# Nanobody design against an Anaerofustis DUF2977 protein

The target is a DUF2977 domain-containing protein from Anaerofustis, possibly a single domain of it.

Target sequence: MMEIKYDDNNYVVGFSTLGGIDGGVAFNGEIPSDFDEFYYAYYLDNNILVKDLSKIKEKVNKEELFNELNSIYEWFVEYDNQVKQYERCSRLGIAFDKDINSLDNEAIKKQIRIKEIEKKMSN

Starting nanobody, numbered sequentially along the chain: QVQLVESGGALVQPGGSLRLSCAASGFTLSDYVMRWYRQAPGKEREWVAGMIGRTNFTSYEDSVKGRFTISRDDARNTVYLQMNSLKPEDTAVYYCNVSRGREYWGQGTQVTVSS

Folding the sequences together gives this model.
Amino acid sequence: MMEIKYDDNNYVVGFSTLGGIDGGVAFNGEIPSDFDEFYYAYYLDNNILVKDLSKIKEKVNKEELFNELNSIYEWFVEYDNQVKQYERCSRLGIAFDKDINSLDNEAIKKQIRIKEIEKKMSN
Amino acid sequence: QVQLVESGGALVQPGGSLRLSCAASGFTLSDYVMRWYRQAPGKEREWVAGMIGRTNFTSYEDSVKGRFTISRDDARNTVYLQMNSLKPEDTAVYYCNVSRGREYWGQGTQVTVSS
């Protein structure tokens, strides 16, 4: 027999399989297979534990974000070199061998992504 | 010849502090990405902290943020991990990782937090 404690919105805030829990209510319905991990995402509706996916927070993988940020900085090292070459070609009146507008558009997307990554990693 | 030599691992009491060092030779750290990993027995290796050498950007795994600090000393060509408020769950072998295209690993240094 499991005892479950609910908040004012019927979301699970704690449970006990042995010895009870203060303010707990006996629950004899079906226990979800992932309840031990995601109990906080469940609420009680007509004696059924219902999973609310909006309560499950995506785990932020900071190592992956760190690695992505580094790859963006590496990209900008090469982008800066390309901008210098573009400016030189312009001064000398010779053709530049890449599409500078395409490079600039990619740089804008990467600047936006840097800000997103920094925000995610500050938490 | 590139080499990474880690040092500073020890047995300490909970609440104690340690500073790990990773001395690099054969290159200058300024353009490299520096990372610390740790691995406890029977567990997967986990990333602890990183520093992007070009920008000095640092980041930490949530469980160590506020307690651990990655830093470097360019004169000694060494990366550090200052570990404060140590807990038993910090017990692991700590590995230094340095990369710029190619990746280099140290041999590991043991940190044990126990009363």

All structures and binding outcomes here are computed predictions, with no measurements behind them.

## Trial 1

Q: The starting nanobody is the first reference, the design to beat. Making the changes R35→Q + I52→F in this binder would impair recognition of the target. True?

A: True, predicted recognition is far poorer. In the reference, R35 in CDR1 lies against target F66 and hydrogen-bonds to target N67, while I52 in CDR2 nestles among target F66, L69, N70 and Y73. The variant cannot be placed reliably on the target. Glutamine is shorter and uncharged, and phenylalanine may crowd an enclosed spot, but either change could be responsible. Neither is kept.

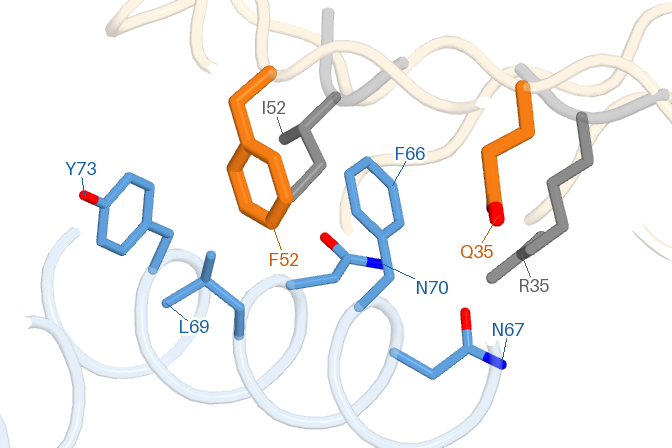
R35→Q + I52→F near target F66, N67, L69, N70 and Y73, with old side chains gray, new ones orange and target residues blue. The close-ups each come from a single predicted structure, whose polar contacts are dashed; some don't hold up in repeat predictions, and the text doesn't count them.

## Trial 2

Q: Imagine a binder that differs from the reference only by R35→G + F57→L. How would its affinity compare?

A: Predicted affinity is much lower, and the reference stays. Glycine removes the side chain that reaches target F66 and N67. In CDR2, leucine replaces a ring that rests on target F66, L69 and M121. No dependable binding arrangement emerges, plausibly because the pair strips surface from around F66.

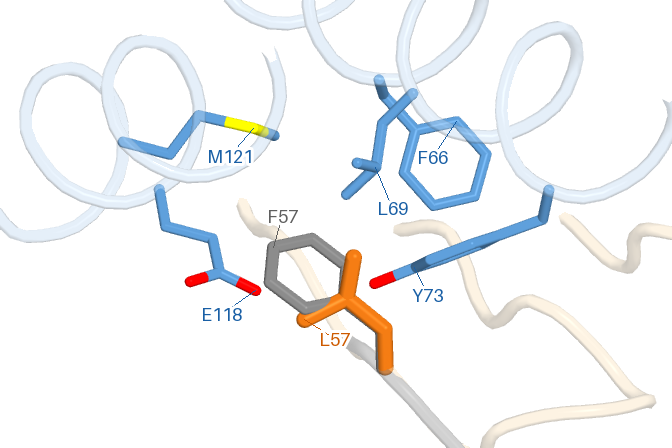
F57→L, overlaid on the reference pose, near target F66, L69, Y73 and M121.

## Trial 3

Q: Should the V33→A variant bind the target worse than the reference?

A: No, it is predicted to bind better. Position 33 in CDR1 meets target F66 and N70 whether it holds valine or alanine, and binder F57 actually loses touch with F66. The contacts alone do not explain the gain, though a methyl group may fit here more comfortably than a branched side chain. V33→A is carried forward in the new reference.

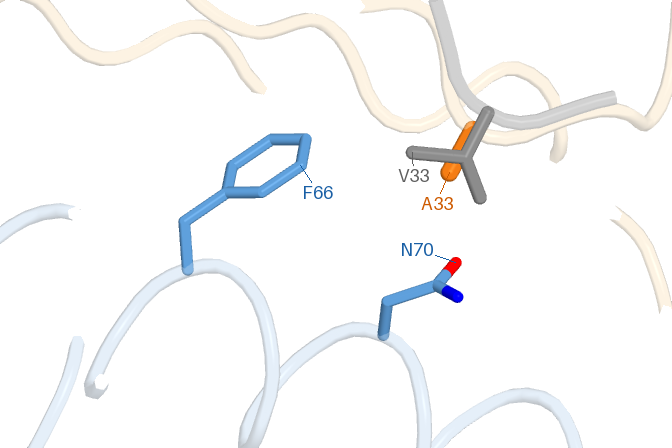
V33→A beside target F66 and N70.

## Trial 4

Q: R35→L + I52→Y would impair recognition of the target. True?

A: True, recognition is predicted to suffer greatly, with no trustworthy pose. Leucine cannot reproduce the hydrogen bond from binder R35 to target N67. Tyrosine brings a large ring to the spot where isoleucine fits among target F66, L69, N70 and Y73. Lost polar bonding and crowding are both plausible causes, and the pair is dropped.

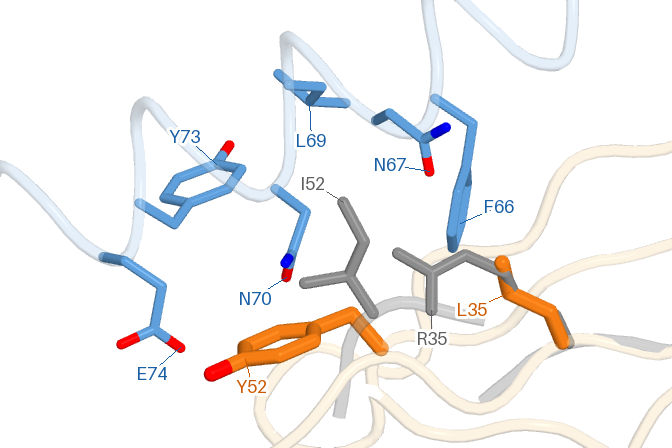
R35→L + I52→Y, overlaid on the reference pose, near target F66, N67, L69, N70 and Y73.

## Trial 5

Q: Imagine the reference with M34→Y + R35→T. How would its affinity compare?

A: Predicted affinity is lower, so the reference stays. Position 34 in CDR1 only grazes target F66, before and after. The short T35 also just grazes F66 and makes no bond to target N67.

Elsewhere, binder W47 gains contact with target M121, and binder S99 hydrogen-bonds to target N70. Binder R54 loses its salt bridge to target E74 and its contact with V77. The new contacts apparently fail to make up for the lost ones.

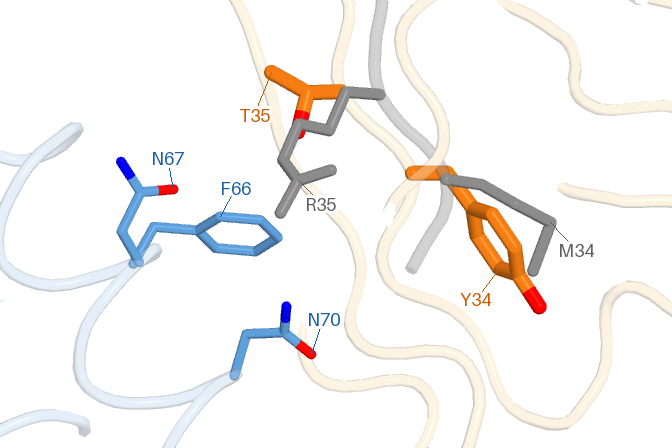
M34→Y + R35→T near target F66, N67 and N70.

## Trial 6

Q: Should the M51→G + F57→W variant bind worse than the reference?

A: Yes, far worse in the prediction, with no reliable placement. Binder M51 in CDR2 has only marginal contact with target F66, but glycine there could loosen the loop's support. Tryptophan may be too bulky where F57 meets target L69 and M121. The two effects cannot be separated, and neither change is kept.

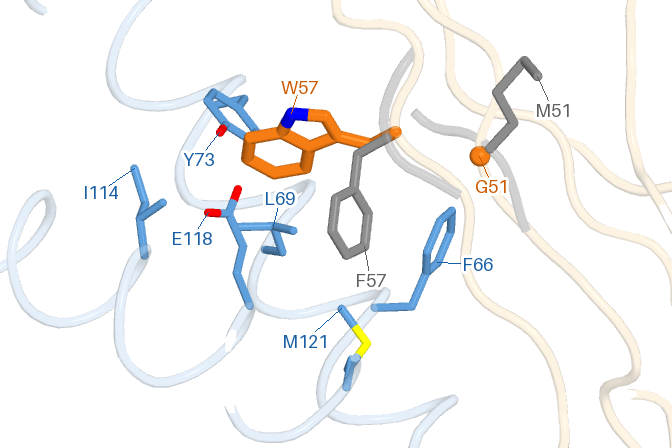
M51→G + F57→W, overlaid on the reference pose, near target F66, L69, Y73 and M121.

## Trial 7

Q: G50→S would impair recognition of the target. True?

A: True, predicted recognition drops sharply and the pose becomes uncertain. G50, at the start of CDR2, only brushes target F66, yet adding even a small side chain is costly. Glycine may leave room that the F66 ring needs, or allow a backbone shape that serine disfavors. A residue with little contact can still matter greatly, and G50 stays.

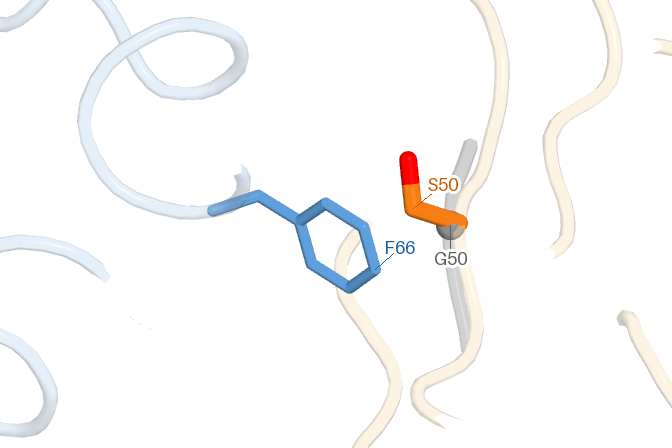
G50→S beside target F66.

## Trial 8

Q: Imagine a binder that differs from the reference only by F57→I + S59→A. How would its affinity compare?

A: Predicted affinity is roughly unchanged. I57 leaves target L69 and M121 and leans on Y73. Nearby in CDR2, S59 only skims target K62, F66 and M121, whereas the nonpolar A59 settles against F66 and M121.

Binder K65 gains a hydrogen bond to the target M121 backbone. Binder A33 loses target F66, and binder R54 loses its E74 salt bridge and V77 contact. Gains and losses appear to cancel, and the reference stays.

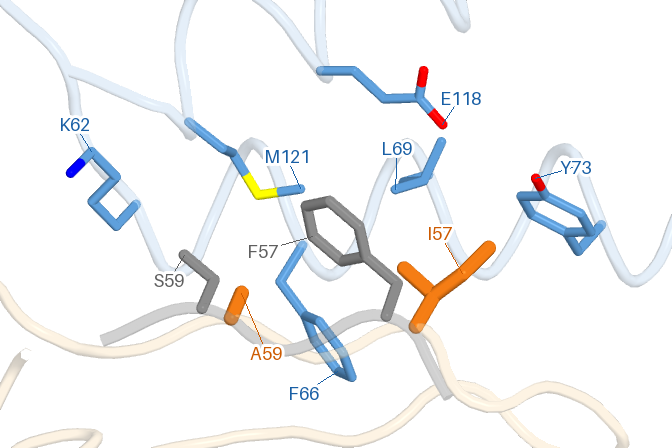
F57→I + S59→A near target K62, F66, L69, Y73 and M121.

## Trial 9

Q: Should the G50→E + S59→T variant bind worse than the reference?

A: Yes, it is predicted to bind far worse and finds no convincing pose. Glutamate brings bulk and charge next to the nonpolar ring of target F66. Threonine adds a branch where serine lightly meets target K62, F66 and M121. Trial 7 makes position 50 the likelier culprit, although T59 is not tested alone. Both changes are dropped.

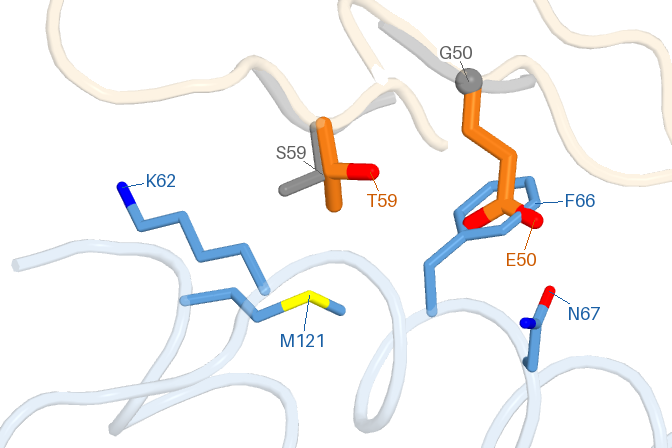
G50→E + S59→T, overlaid on the reference pose, near target K62, F66, N67 and M121.

## Trial 10

Q: R35→M would impair recognition of the target. True?

A: True, predicted recognition is much weaker, so R35 stays. Methionine still lies against target F66 but lacks the hydrogen bond to N67. Binder R54 also loses its salt bridge to target E74, which now bonds to the backbone of binder G101.

A long nonpolar chain seems an inadequate substitute for arginine. The missing N67 bond may not be the whole story, since the T35 variant in trial 5 also lacks it and loses less.

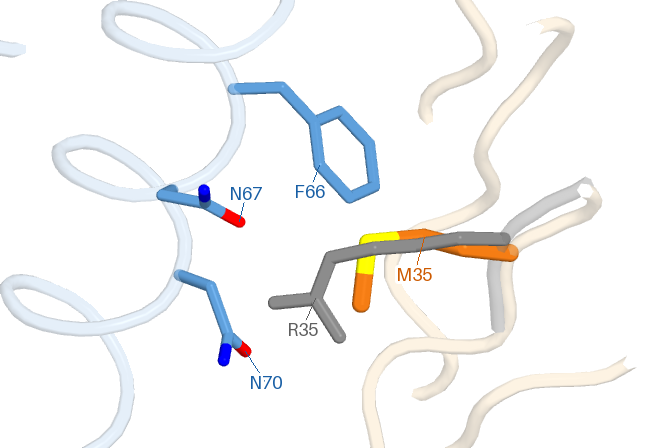
R35→M near target F66, N67 and N70.

## Trial 11

Q: Imagine the reference with G50→A + M51→Y. How would its affinity compare?

A: Predicted affinity is far lower, and the binder's placement is unresolved. Both original CDR2 residues make only glancing contact with target F66. Alanine adds just a methyl group, which may already be too much at position 50, but the tyrosine could also distort the loop. Neither change is kept.

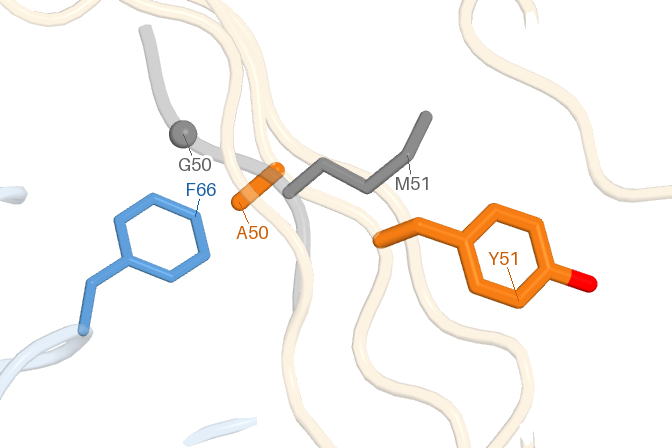
G50→A + M51→Y beside target F66.

## Trial 12

Q: Should the variant with R35→Q alone bind worse than the reference?

A: Yes, it is predicted to bind worse. Glutamine preserves both the contact with target F66 and the hydrogen bond to N67, although binder R54 loses its salt bridge to target E74. The drop is smaller than with methionine, suggesting that a polar tip helps. Arginine's reach or charge probably adds something more, and R35 stays.

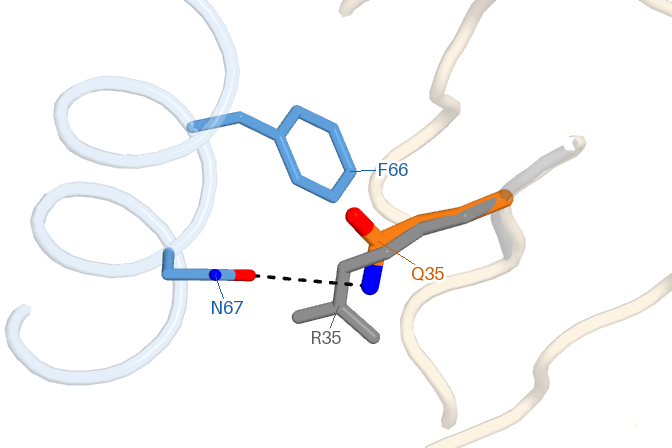
R35→Q near target F66 and N67, with the reference binder overlaid on the variant's pose.

## Trial 13

Q: R54→L + R102→K would impair recognition of the target. True?

A: Not true; recognition is predicted to improve. In CDR2, R54 touches target E74 and V77 and forms a salt bridge with E74. Leucine gives up the bridge, keeps touching both residues and adds target Y73. Position 102 in CDR3 has no lasting target contact with either side chain.

Nonpolar contact with Y73 and V77 may be worth more than a salt bridge that water competes for. That points to L54, but neither change is tested alone. Both are carried forward, with A33, in the new reference.

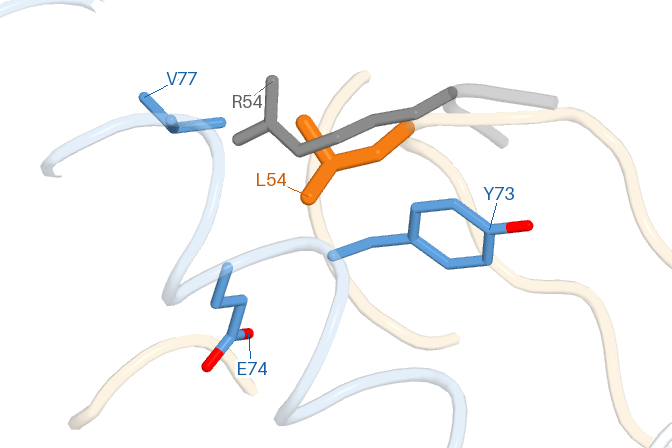
R54→L near target Y73, E74 and V77.

## Trial 14

Q: Imagine a binder that differs from the reference only by G50→Q. How would its affinity compare?

A: Predicted affinity is much lower, with no credible pose. Glutamine puts a long polar side chain where glycine just skirts target F66. Small serine and larger glutamine each fail on their own, which suggests that the position has no room to spare. G50 stays.

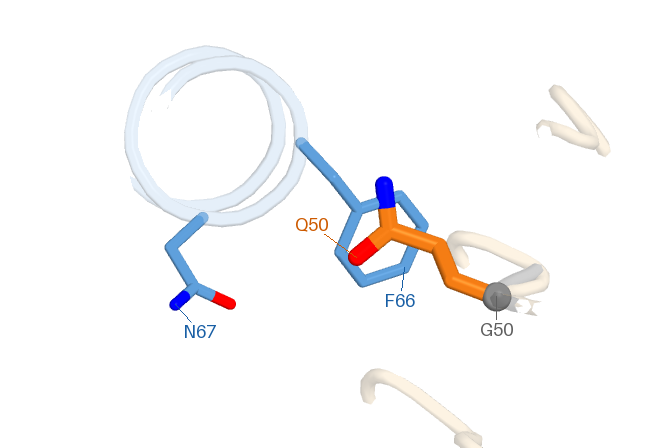
G50→Q, overlaid on the reference pose, near target F66 and N67.

## Trial 15

Q: Should the T55→M variant bind worse than the reference?

A: Yes, worse in the prediction, so T55 stays. Both side chains at this CDR2 position rest against target Y73, and methionine's extra length finds no new partner. Meanwhile, a hydrogen bond between the backbone of binder Y60, in the framework, and target K62 disappears. The longer side chain may nudge the binder out of its preferred seating.

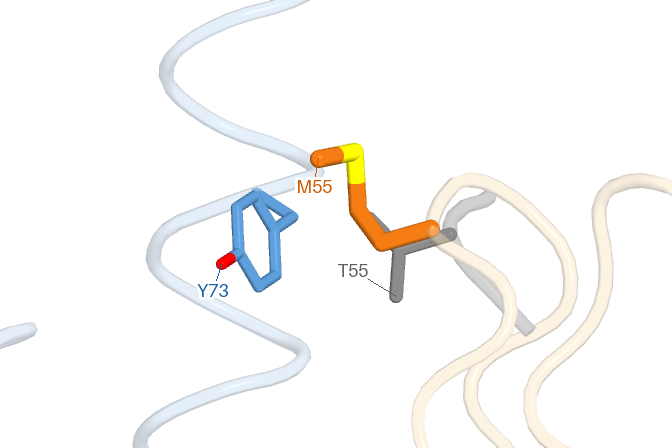
T55→M beside target Y73.

## Trial 16

Q: G50→H + F57→I would impair recognition of the target. True?

A: True, predicted recognition falls steeply and no reliable pose remains. Histidine puts a ring in the seemingly tight space by target F66, while isoleucine replaces the ring that meets target L69 and M121. I57 is tolerated alongside A59 in trial 8, so H50 is the stronger suspect. Both changes are dropped.

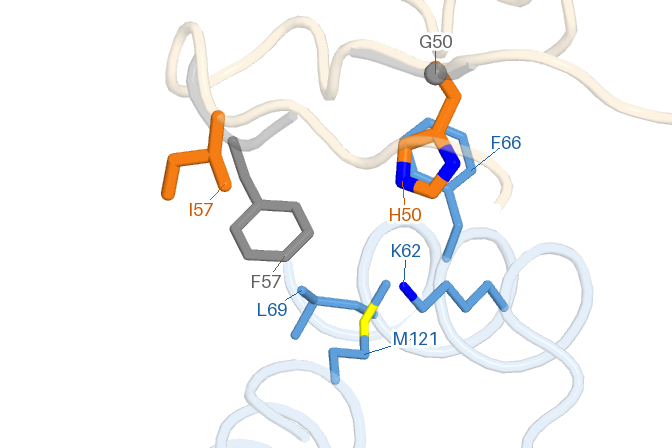
G50→H + F57→I, overlaid on the reference pose, near target K62, F66, L69 and M121.

## Trial 17

Q: Imagine the reference with L54→Y. How would its affinity compare?

A: Predicted affinity is lower, and L54 stays. Tyrosine meets the same target residues as leucine: Y73, E74 and V77. The backbone hydrogen bond from binder Y60 to target K62 is lost, however. The local contacts do not explain the drop, but a rigid, larger ring may shift the binder more than compact leucine does.

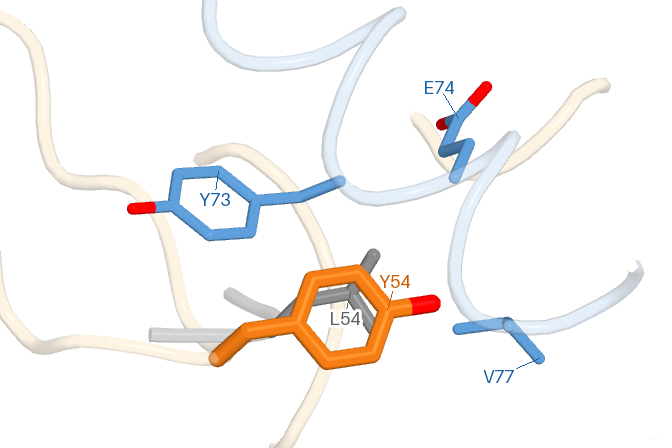
L54→Y near target Y73, E74 and V77.

## Trial 18

Q: Should the M34→I + G50→Y variant bind worse than the reference?

A: Yes, far worse by prediction, with no well-defined placement. Binder M34 and G50 each have only faint contact with target F66. Isoleucine adds branching in CDR1, with an unknown effect. Tyrosine at position 50 could well account for the result, given how much smaller replacements fare there. Neither change is kept.

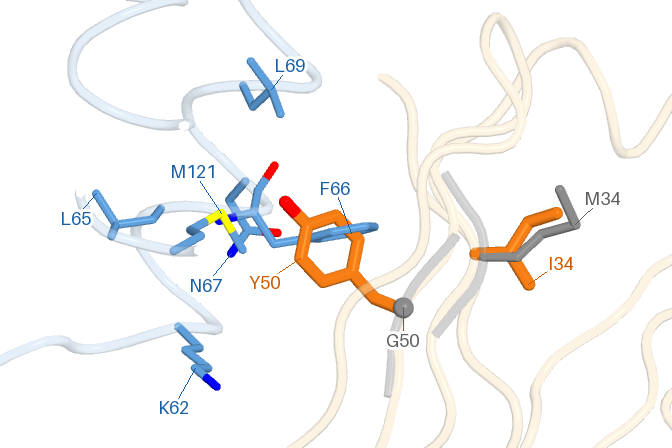
M34→I + G50→Y, overlaid on the reference pose, near target K62, F66, N67, L69 and M121.

## Trial 19

Q: F57→W + R100→L would impair recognition of the target. True?

A: True, predicted recognition is far weaker, and the reference stays. W57 keeps target L69 and M121 and adds F66 and E118. In CDR3, R100 lightly touches target E74 and V77, whereas L100 has no consistent contact. Binder L54 loses target V77, and the binder Y60 backbone loses its bond to target K62.

The bigger ring may displace the binder, or removing a positive charge near E74 may hurt. Either way, more contact at one position does not guarantee a better interface.

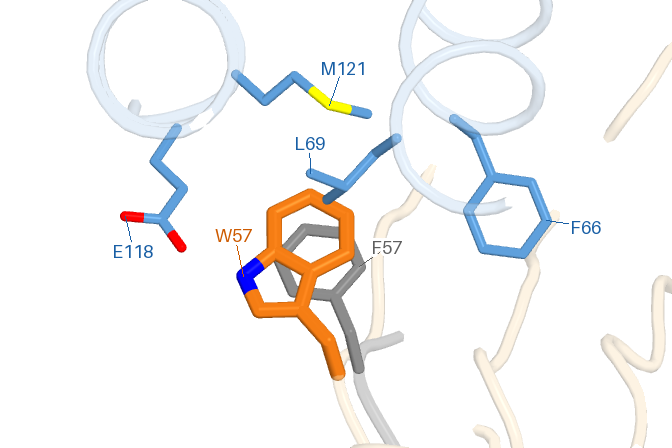
F57→W near target F66, L69, E118 and M121.

## The final design

The best design overall is the reference from trial 13, carrying V33→A + R54→L + R102→K. It is predicted to bind far better than the starting nanobody, and its modelled interface has moderate confidence.

Final sequence: QVQLVESGGALVQPGGSLRLSCAASGFTLSDYAMRWYRQAPGKEREWVAGMIGLTNFTSYEDSVKGRFTISRDDARNTVYLQMNSLKPEDTAVYYCNVSRGKEYWGQGTQVTVSS

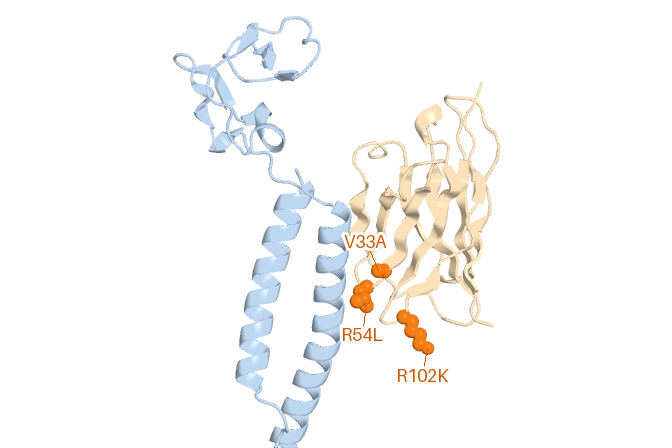
The final complex, with the target pale blue, the binder pale orange, and the side chains from V33→A + R54→L + R102→K as orange spheres.

## What this target wants from a binder

The predictions favor a close fit around F66 on a helical surface of the target. Binder A33, R35, W47 and I52 all meet this ring. Small alanine is preferred to valine at 33, and glycine is favored at 50, where every variant with a side chain fares far worse. At 35, arginine does best, combining a long stem against F66 with a charged tip that bonds to target N67.

Along target L69, Y73, V77 and M121, the predictions favor moderately sized, largely nonpolar side chains: binder I52, L54, T55 and F57. A salt bridge from position 54 to target E74 appears dispensable. Position 57 has some latitude, since isoleucine is tolerated together with A59. The case for I52 is less firm, as it is only ever changed alongside R35.

The framework holds the other end of the site. Binder Y37 hydrogen-bonds to target E63, and W47 lies against target K62 and E63. The binder Y60 backbone and D62 side chain both engage target K62, though binder K65 puts a like charge nearby. None of these framework positions is varied, so their roles rest on the modelled contacts.

The predictions argue against any side chain at 50, replacing R35, and extra bulk such as Y54 or M55. They also disfavor the tested pairs that put an aromatic ring at 52 or tryptophan at 57.